The target was a DUF2480 family protein from Chlorobiales.

Target sequence: MDNKALMEFDIQDFLWNGILKESVFREKLEAHNWSQYDGRKVIVKGCGSTPIPTWAYMIVTGYLVQHADKVMYGEACAAVPIFRRAKDTIAADPAENTL

Starting binder sequence: SNLYLSLEEFKRIFKENFGSDFSAAELNMVADELFYVYTKKSGSKKKVELKDVKTFLKIAKNMLKHLQ

In silico complex, binder last:
Amino acid sequence: MDNKALMEFDIQDFLWNGILKESVFREKLEAHNWSQYDGRKVIVKGCGSTPIPTWAYMIVTGYLVQHADKVMYGEACAAVPIFRRAKDTIAADPAENTL
Amino acid sequence: SNLYLSLEEFKRIFKENFGSDFSAAELNMVADELFYVYTKKSGSKKKVELKDVKTFLKIAKNMLKHLQ
Repeated sequence: MDNKALMEFDIQDFLWNGILKESVFREKLEAHNWSQYDGRKVIVKGCGSTPIPTWAYMIVTGYLVQHADKVMYGEACAAVPIFRRAKDTIAADPAENTL
Repeated sequence: SNLYLSLEEFKRIFKENFGSDFSAAELNMVADELFYVYTKKSGSKKKVELKDVKTFLKIAKNMLKHLQ
């Protein structure tokens, strides 16, 4: 059976105390077990309390293309209207992403 | 024509393809990291395979479209 679940890669997990520190980030990536993604479909996520710059996504992408069969990217780190009341004419609070 | 790229060739390709999206410092940092990664894979200490670079370029351009 080769019905394997989609794997997630969350860039927020590679920060140092909630801070994106370039040298620590690169060291953590170099130590990471990338072979776990061999032949897998991987979604890259970066939304969280710390903004993730595009260069960080680029490095992660460079690692993943050596291993994964498919690389996908999660939603943009911007509020999206997931909930909208049809009868309200004044903008409601932006829909919050609740799990 | 060349099946392998030196670090300088790799960095030039990065600048040609992504120079408007990143600062020079960002591009150099990314290229240094990925050159390291790709040379370990290829077994070549000082060069990366062109095919790996082409695969990366394709996927990275799609990533940029998605994030923008």

All structures and binding effects here were predicted by a model, and experiments might show something different.

The first round tried glutamate in place of Val30, valine in place of Tyr36 and lysine in place of Leu67. The result was a far poorer predicted binder than the starting design, which remained the template, the best design so far. No reliable pose emerged. The binder's Val30 had rested against target Trp55, Met58 and Ile59, its Tyr36 against target Glu30, and its Leu67 against target Tyr57. Burying a charge among nonpolar side chains is costly, so the glutamate was a plausible but unproven cause.

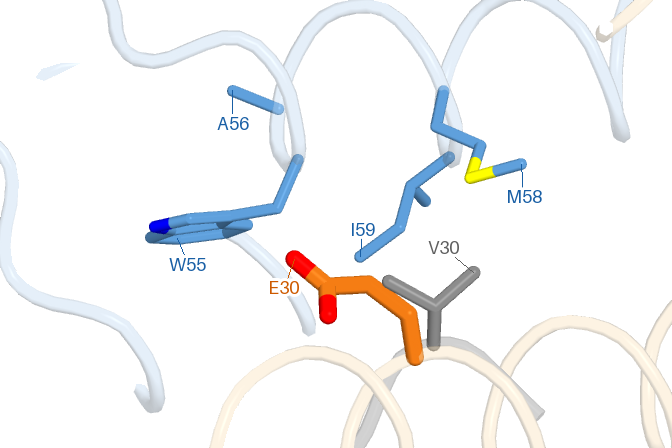
Glutamate in place of Val30, overlaid on the earlier pose near target Trp55, Met58 and Ile59, with the old side chain gray, the new one orange and target residues blue. The close-ups each come from a single predicted structure, whose polar contacts are dashed; the text goes by what most predictions agree on, which may be fewer bonds.

Arginine in place of Asn62, in the binder's third helix, left predicted binding about the same and was not kept. Neither side chain touched the target consistently, which probably explained the indifference.

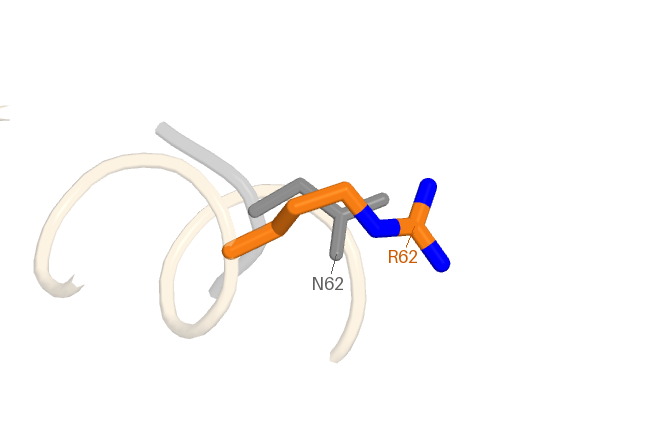
Arginine in place of Asn62, with no target residue close enough to draw.

Isoleucine in place of Met29, with leucine in place of Phe56, gave a much poorer predicted binder that had no dependable pose. The methionine had reached target Glu22, Arg26 and Trp55, while the phenylalanine had covered target Met58, Thr61, Gly62 and Val65. Glycine leaves a helix face open to a broad, flat ring, and leucine may have covered it less well, though the edits were not separated.

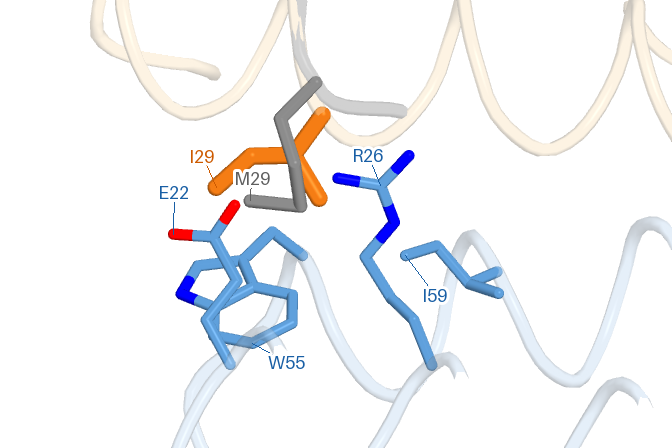
Isoleucine in place of Met29, overlaid on the earlier pose near target Glu22, Arg26 and Trp55.

Next came methionine in place of Phe18 and tyrosine in place of Phe22. This variant too was a far poorer predicted binder, and it could not be placed with confidence. Both original rings had touched target Met58, and the binder's Phe22, in a loop, had also met target Thr54 and Trp55. A flexible chain or an added hydroxyl could each have disturbed this largely nonpolar cluster.

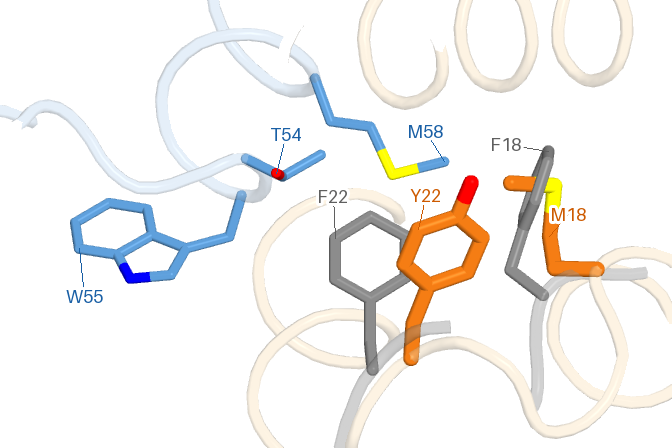
Tyrosine in place of Phe22 and methionine in place of Phe18, overlaid on the earlier pose near target Thr54, Trp55 and Met58.

Leucine in place of Met63 made a better predicted binder, which became the template. The methionine had lain against target Tyr57, Met58 and Tyr73, whereas leucine met Tyr57 and Ile82. The binder's Ala60 also reached target Met58, and its Asn62 formed a hydrogen bond to the backbone of target Pro81. A compact, branched side chain seemed to seat the third helix better against the target's strands.

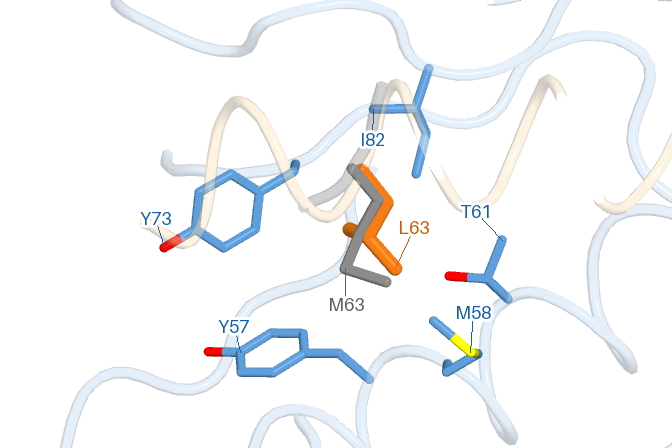
Leucine in place of Met63, with the old binder overlaid on the new pose, near target Tyr57, Met58, Tyr73 and Ile82.

With phenylalanine in place of Ile59 and valine in place of Leu67, the design was a poorer predicted binder, and the template stood. Valine kept leucine's partners, target Thr54, Tyr57 and Tyr73. Isoleucine had touched target Val65 and Phe83, but the new ring lay along Met58, Thr61, Gly62 and Val65. The binder's Phe56 lost its contact with target Gly62, suggesting that the two rings competed for space.

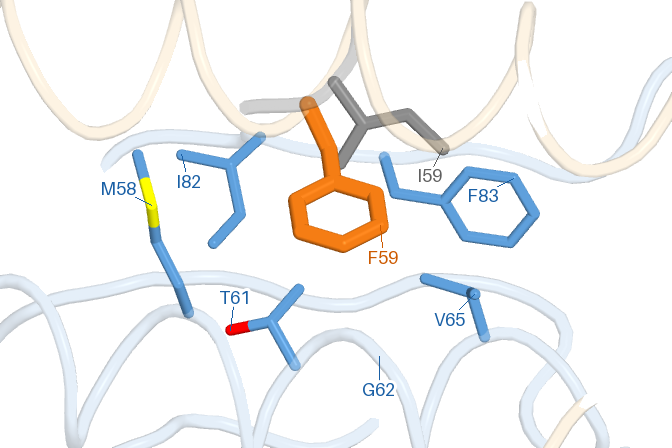
Phenylalanine in place of Ile59, near target Met58, Thr61, Gly62, Val65 and Phe83.

Aspartate in place of Glu26 and isoleucine in place of Met29, both in the second helix, yielded neither a better nor a poorer predicted binder and were set aside. Both still touched target Trp55, although isoleucine no longer reached target Arg26. Its tolerance here pointed to the loss of the binder's Phe56 as the likelier trouble in the third round, albeit on a different template.

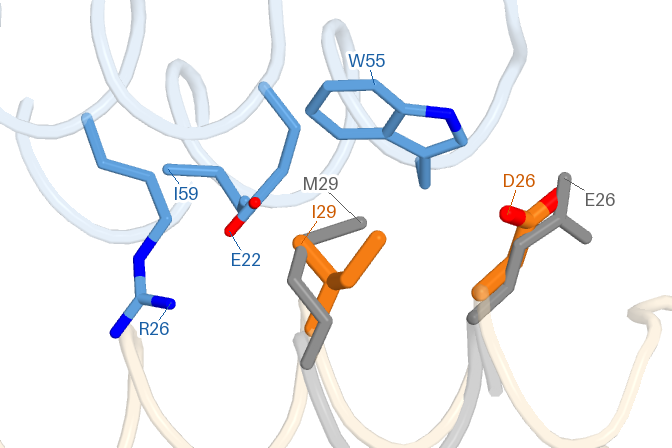
Isoleucine in place of Met29 and aspartate in place of Glu26, near target Glu22, Arg26 and Trp55.

The eighth round combined lysine in place of Tyr36, alanine in place of Ile59 and arginine in place of Asn62. A better predicted binder resulted, and all three edits entered the template. Where tyrosine had simply leaned on target Glu30, lysine formed a salt bridge, despite the like charge of target Arg26 nearby. Alanine only grazed target Thr61, Val65, Ile82 and Phe83. Arginine gave up asparagine's backbone hydrogen bond and lay against target Ile82. The binder's Leu34 and Tyr38 regained contact with target Gly62, perhaps because alanine freed some room, but no single edit could be credited.

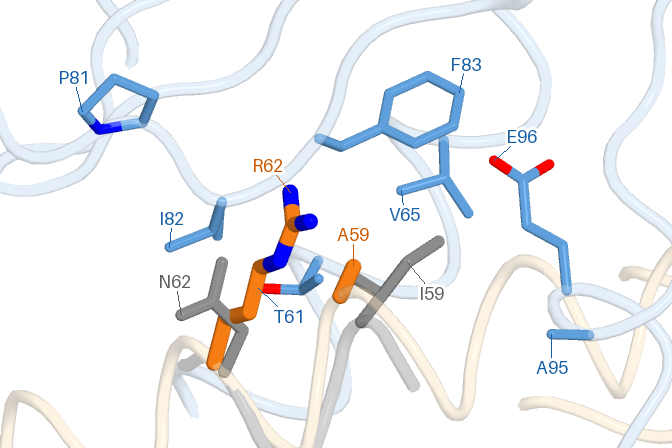
Alanine in place of Ile59 and arginine in place of Asn62, near target Val65, Pro81, Ile82 and Phe83.

Isoleucine in place of Glu33, methionine in place of Phe56 and lysine in place of Leu63 produced a poorer predicted binder and were discarded. Isoleucine could not keep glutamate's salt bridge to target Arg26 or its hydrogen bond to target Tyr63. Methionine merely brushed target Gly62 and Val65, where the ring had sat on Met58 and Gly62. Lysine retained leucine's neighbors but brought a charge among them. Any of these could have contributed.

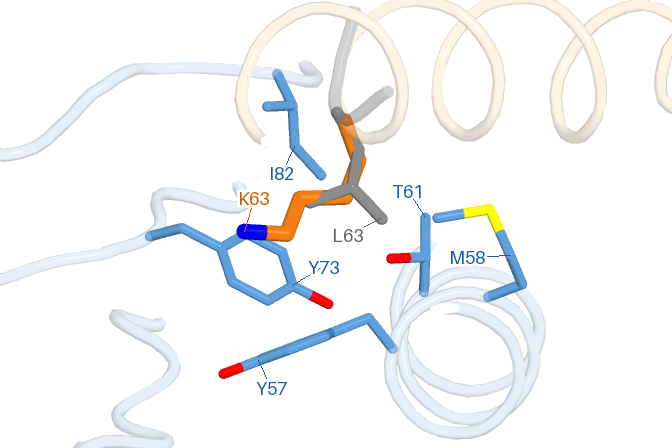
Lysine in place of Leu63, near target Tyr57, Met58, Tyr73 and Ile82.

A round with phenylalanine in place of Ala60 and tyrosine in place of Lys65 delivered a better predicted binder, and both edits were carried forward. Alanine had touched only target Met58, while the ring spanned Tyr57, Met58 and Thr61. The binder's Phe14, Leu27 and Val30 also closed on that methionine, as its Leu63 and Leu64 drew away. Binder position 65 had no lasting target contact before or after, so fuller nonpolar packing at position 60 was the likelier explanation, though it was not tested alone.

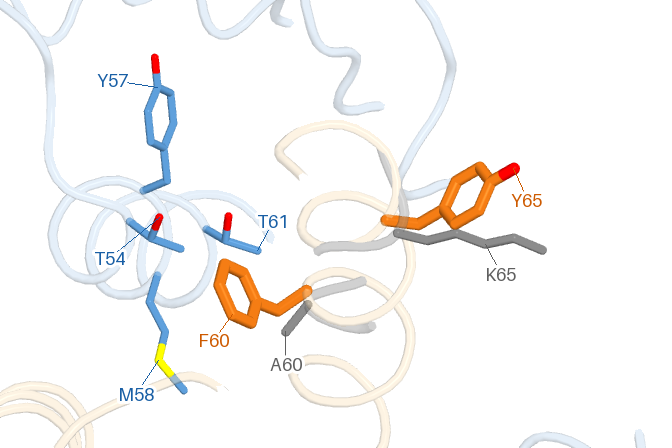
Phenylalanine in place of Ala60 and tyrosine in place of Lys65, with target Tyr57, Met58 and Thr61.

Predicted binding was essentially unchanged by arginine in place of Lys54, and the template kept its lysine. That residue had touched target Asn97 and Leu99. Arginine added hydrogen bonds to the backbone of target Glu96 and Asn97, but near the chain's end, where they may have been too exposed to matter.

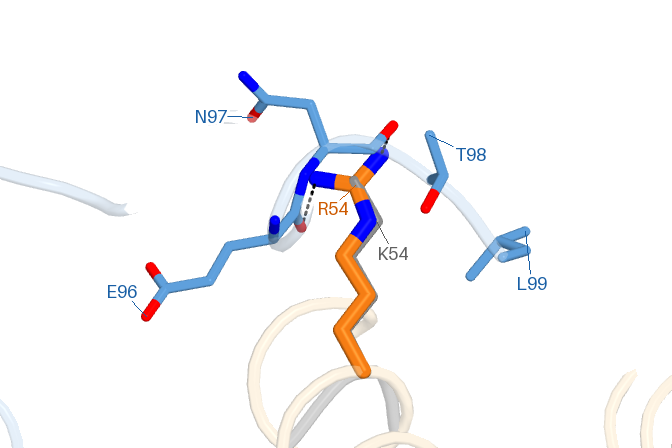
Arginine in place of Lys54, near target Glu96, Asn97 and Leu99.

Tryptophan in place of Phe60 gave a comparable predicted binder and was not adopted. The larger ring kept target Tyr57, Met58 and Thr61 and added Thr54. The site evidently had room, but phenylalanine appeared to supply the useful packing already.

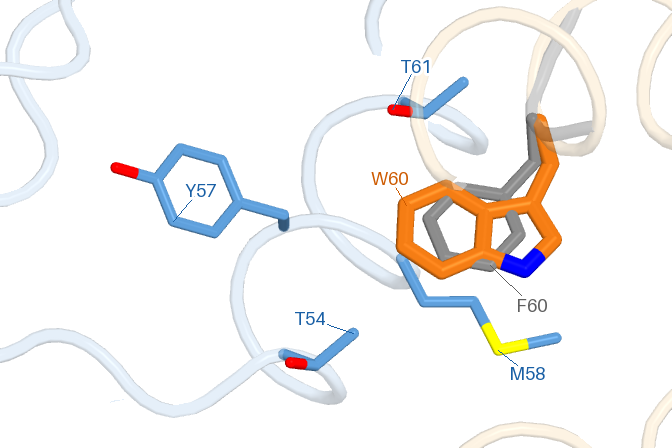
Tryptophan in place of Phe60, near target Thr54, Tyr57, Met58 and Thr61.

Leucine in place of Asn17, together with tyrosine in place of Leu63, made a poorer predicted binder, so neither stayed. Binder position 17 only skimmed target Leu99 either way. Tyrosine kept leucine's partners, target Tyr57, Tyr73 and Ile82, but the binder's Phe60 and Leu67 lost target Tyr57, and its His66 lost target Tyr73. The bulkier ring may have propped the helix away.

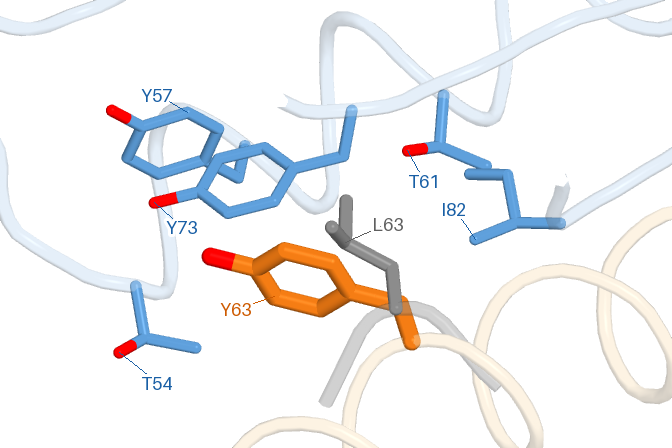
Tyrosine in place of Leu63, near target Tyr57, Tyr73 and Ile82.

Another round paired tyrosine in place of Phe22 with asparagine in place of Tyr38. It gave a poorer predicted binder, leaving the template as it was. The new tyrosine held target Thr54 but lost Trp55 and Met58, and the binder's Phe14, Phe18 and Leu27 also came off that methionine. Asparagine still touched target Gln66 but lost the packing and backbone hydrogen bond at target Gly62. Both edits thus removed contacts, and their shares of the decline were unclear.

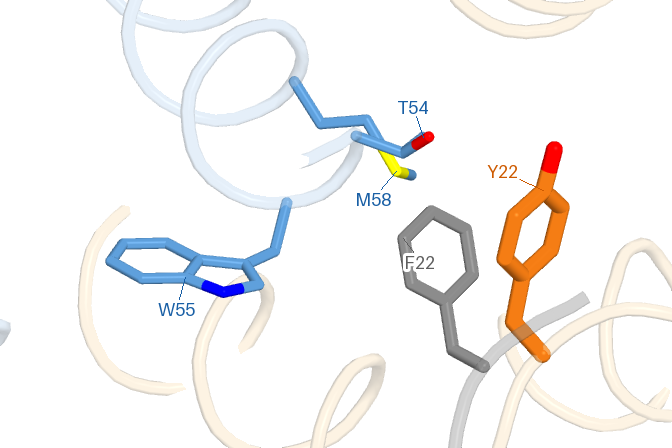
Tyrosine in place of Phe22, near target Thr54, Trp55 and Met58.

Proline in place of Glu26 and arginine in place of Lys54 left the design about level as a predicted binder, and neither was retained. Proline touched target Trp55 as glutamate had, suggesting that this contact needed no charge. Arginine this time found no stable partner, so its earlier hydrogen bonds looked unreliable.

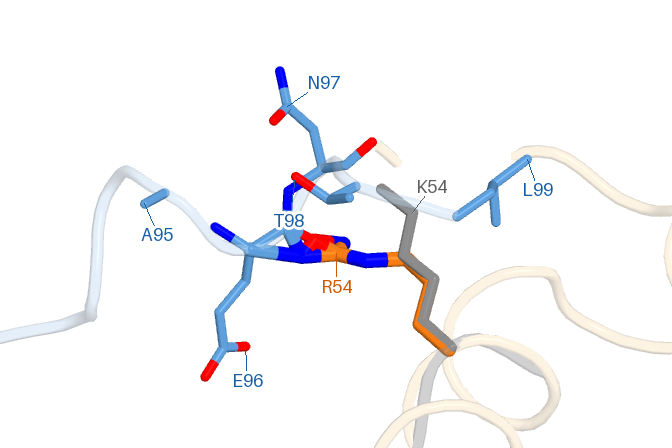
Arginine in place of Lys54, with target Glu96, Asn97 and Leu99.

Methionine in place of Phe18, with tryptophan in place of Met29, resulted in a far poorer predicted binder and was rejected. The new methionine scarcely reached target Met58, which the ring had pressed against. Tryptophan kept target Glu22 and Arg26 but lost Trp55, and the binder's Lys41 lost its hydrogen bond to target Gln66. Both variants lacking the binder's Phe18 had fared very badly, although each carried a second edit.

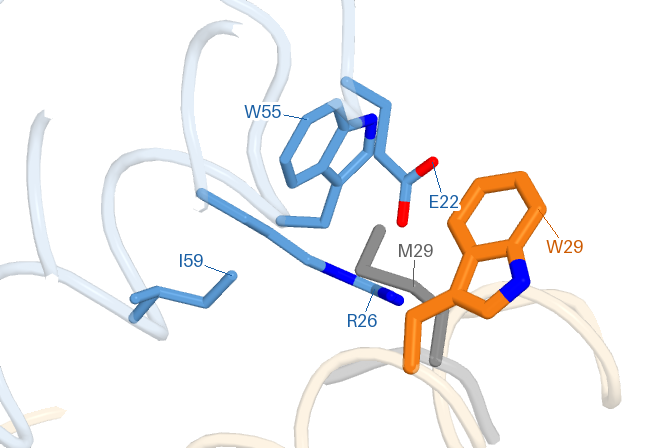
Tryptophan in place of Met29, near target Glu22, Arg26 and Trp55.

The best design overall was the template from the tenth round, a far better predicted binder than the start, with a confidently modelled interface. It carried the new residues Lys36, Ala59, Phe60, Arg62, Leu63 and Tyr65.

Final binder sequence: SNLYLSLEEFKRIFKENFGSDFSAAELNMVADELFKVYTKKSGSKKKVELKDVKTFLKAFKRLLYHLQ

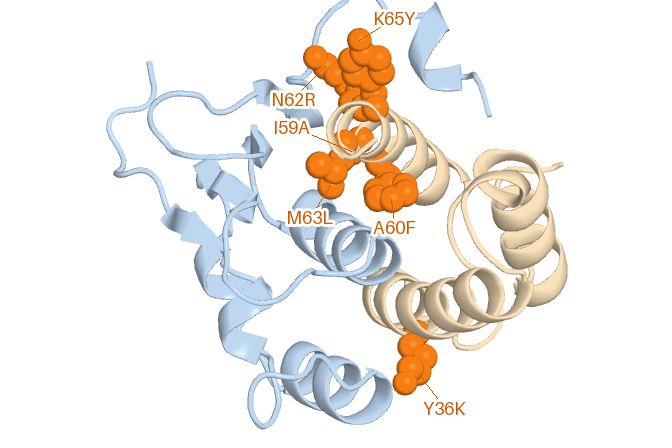
The final complex, with the target pale blue, the binder pale orange and side chains that differ from the start as orange spheres.

The predictions favored a nonpolar cover over the target helix running from Thr54 to Gln66, centered on Trp55 and Met58. The binder supplied it with phenylalanines at 14, 18, 22 and 56, Val30, and a ring at 60, where tryptophan served as well as phenylalanine. Leucine suited binder position 63, against target Tyr57, Tyr73 and Ile82, and the small alanine at 59 was part of an improving combination. Around this core, the favored design paired its Glu33 with target Arg26 and Tyr63, its Lys36 with target Glu30, and its Tyr38 and Lys41 with target Gly62 and Gln66. Binder positions 26 and 54 tolerated the edits tried.

The edits to avoid were all seen only in combinations, so they were suspects rather than proven causes. The predictions disfavored designs with a charge at binder position 30, 63 or 67, a bulky ring at 29, 59 or 63, a replacement for the phenylalanine at 18, 22 or 56, or the loss of the hydrogen-bonding side chain at 33 or 38.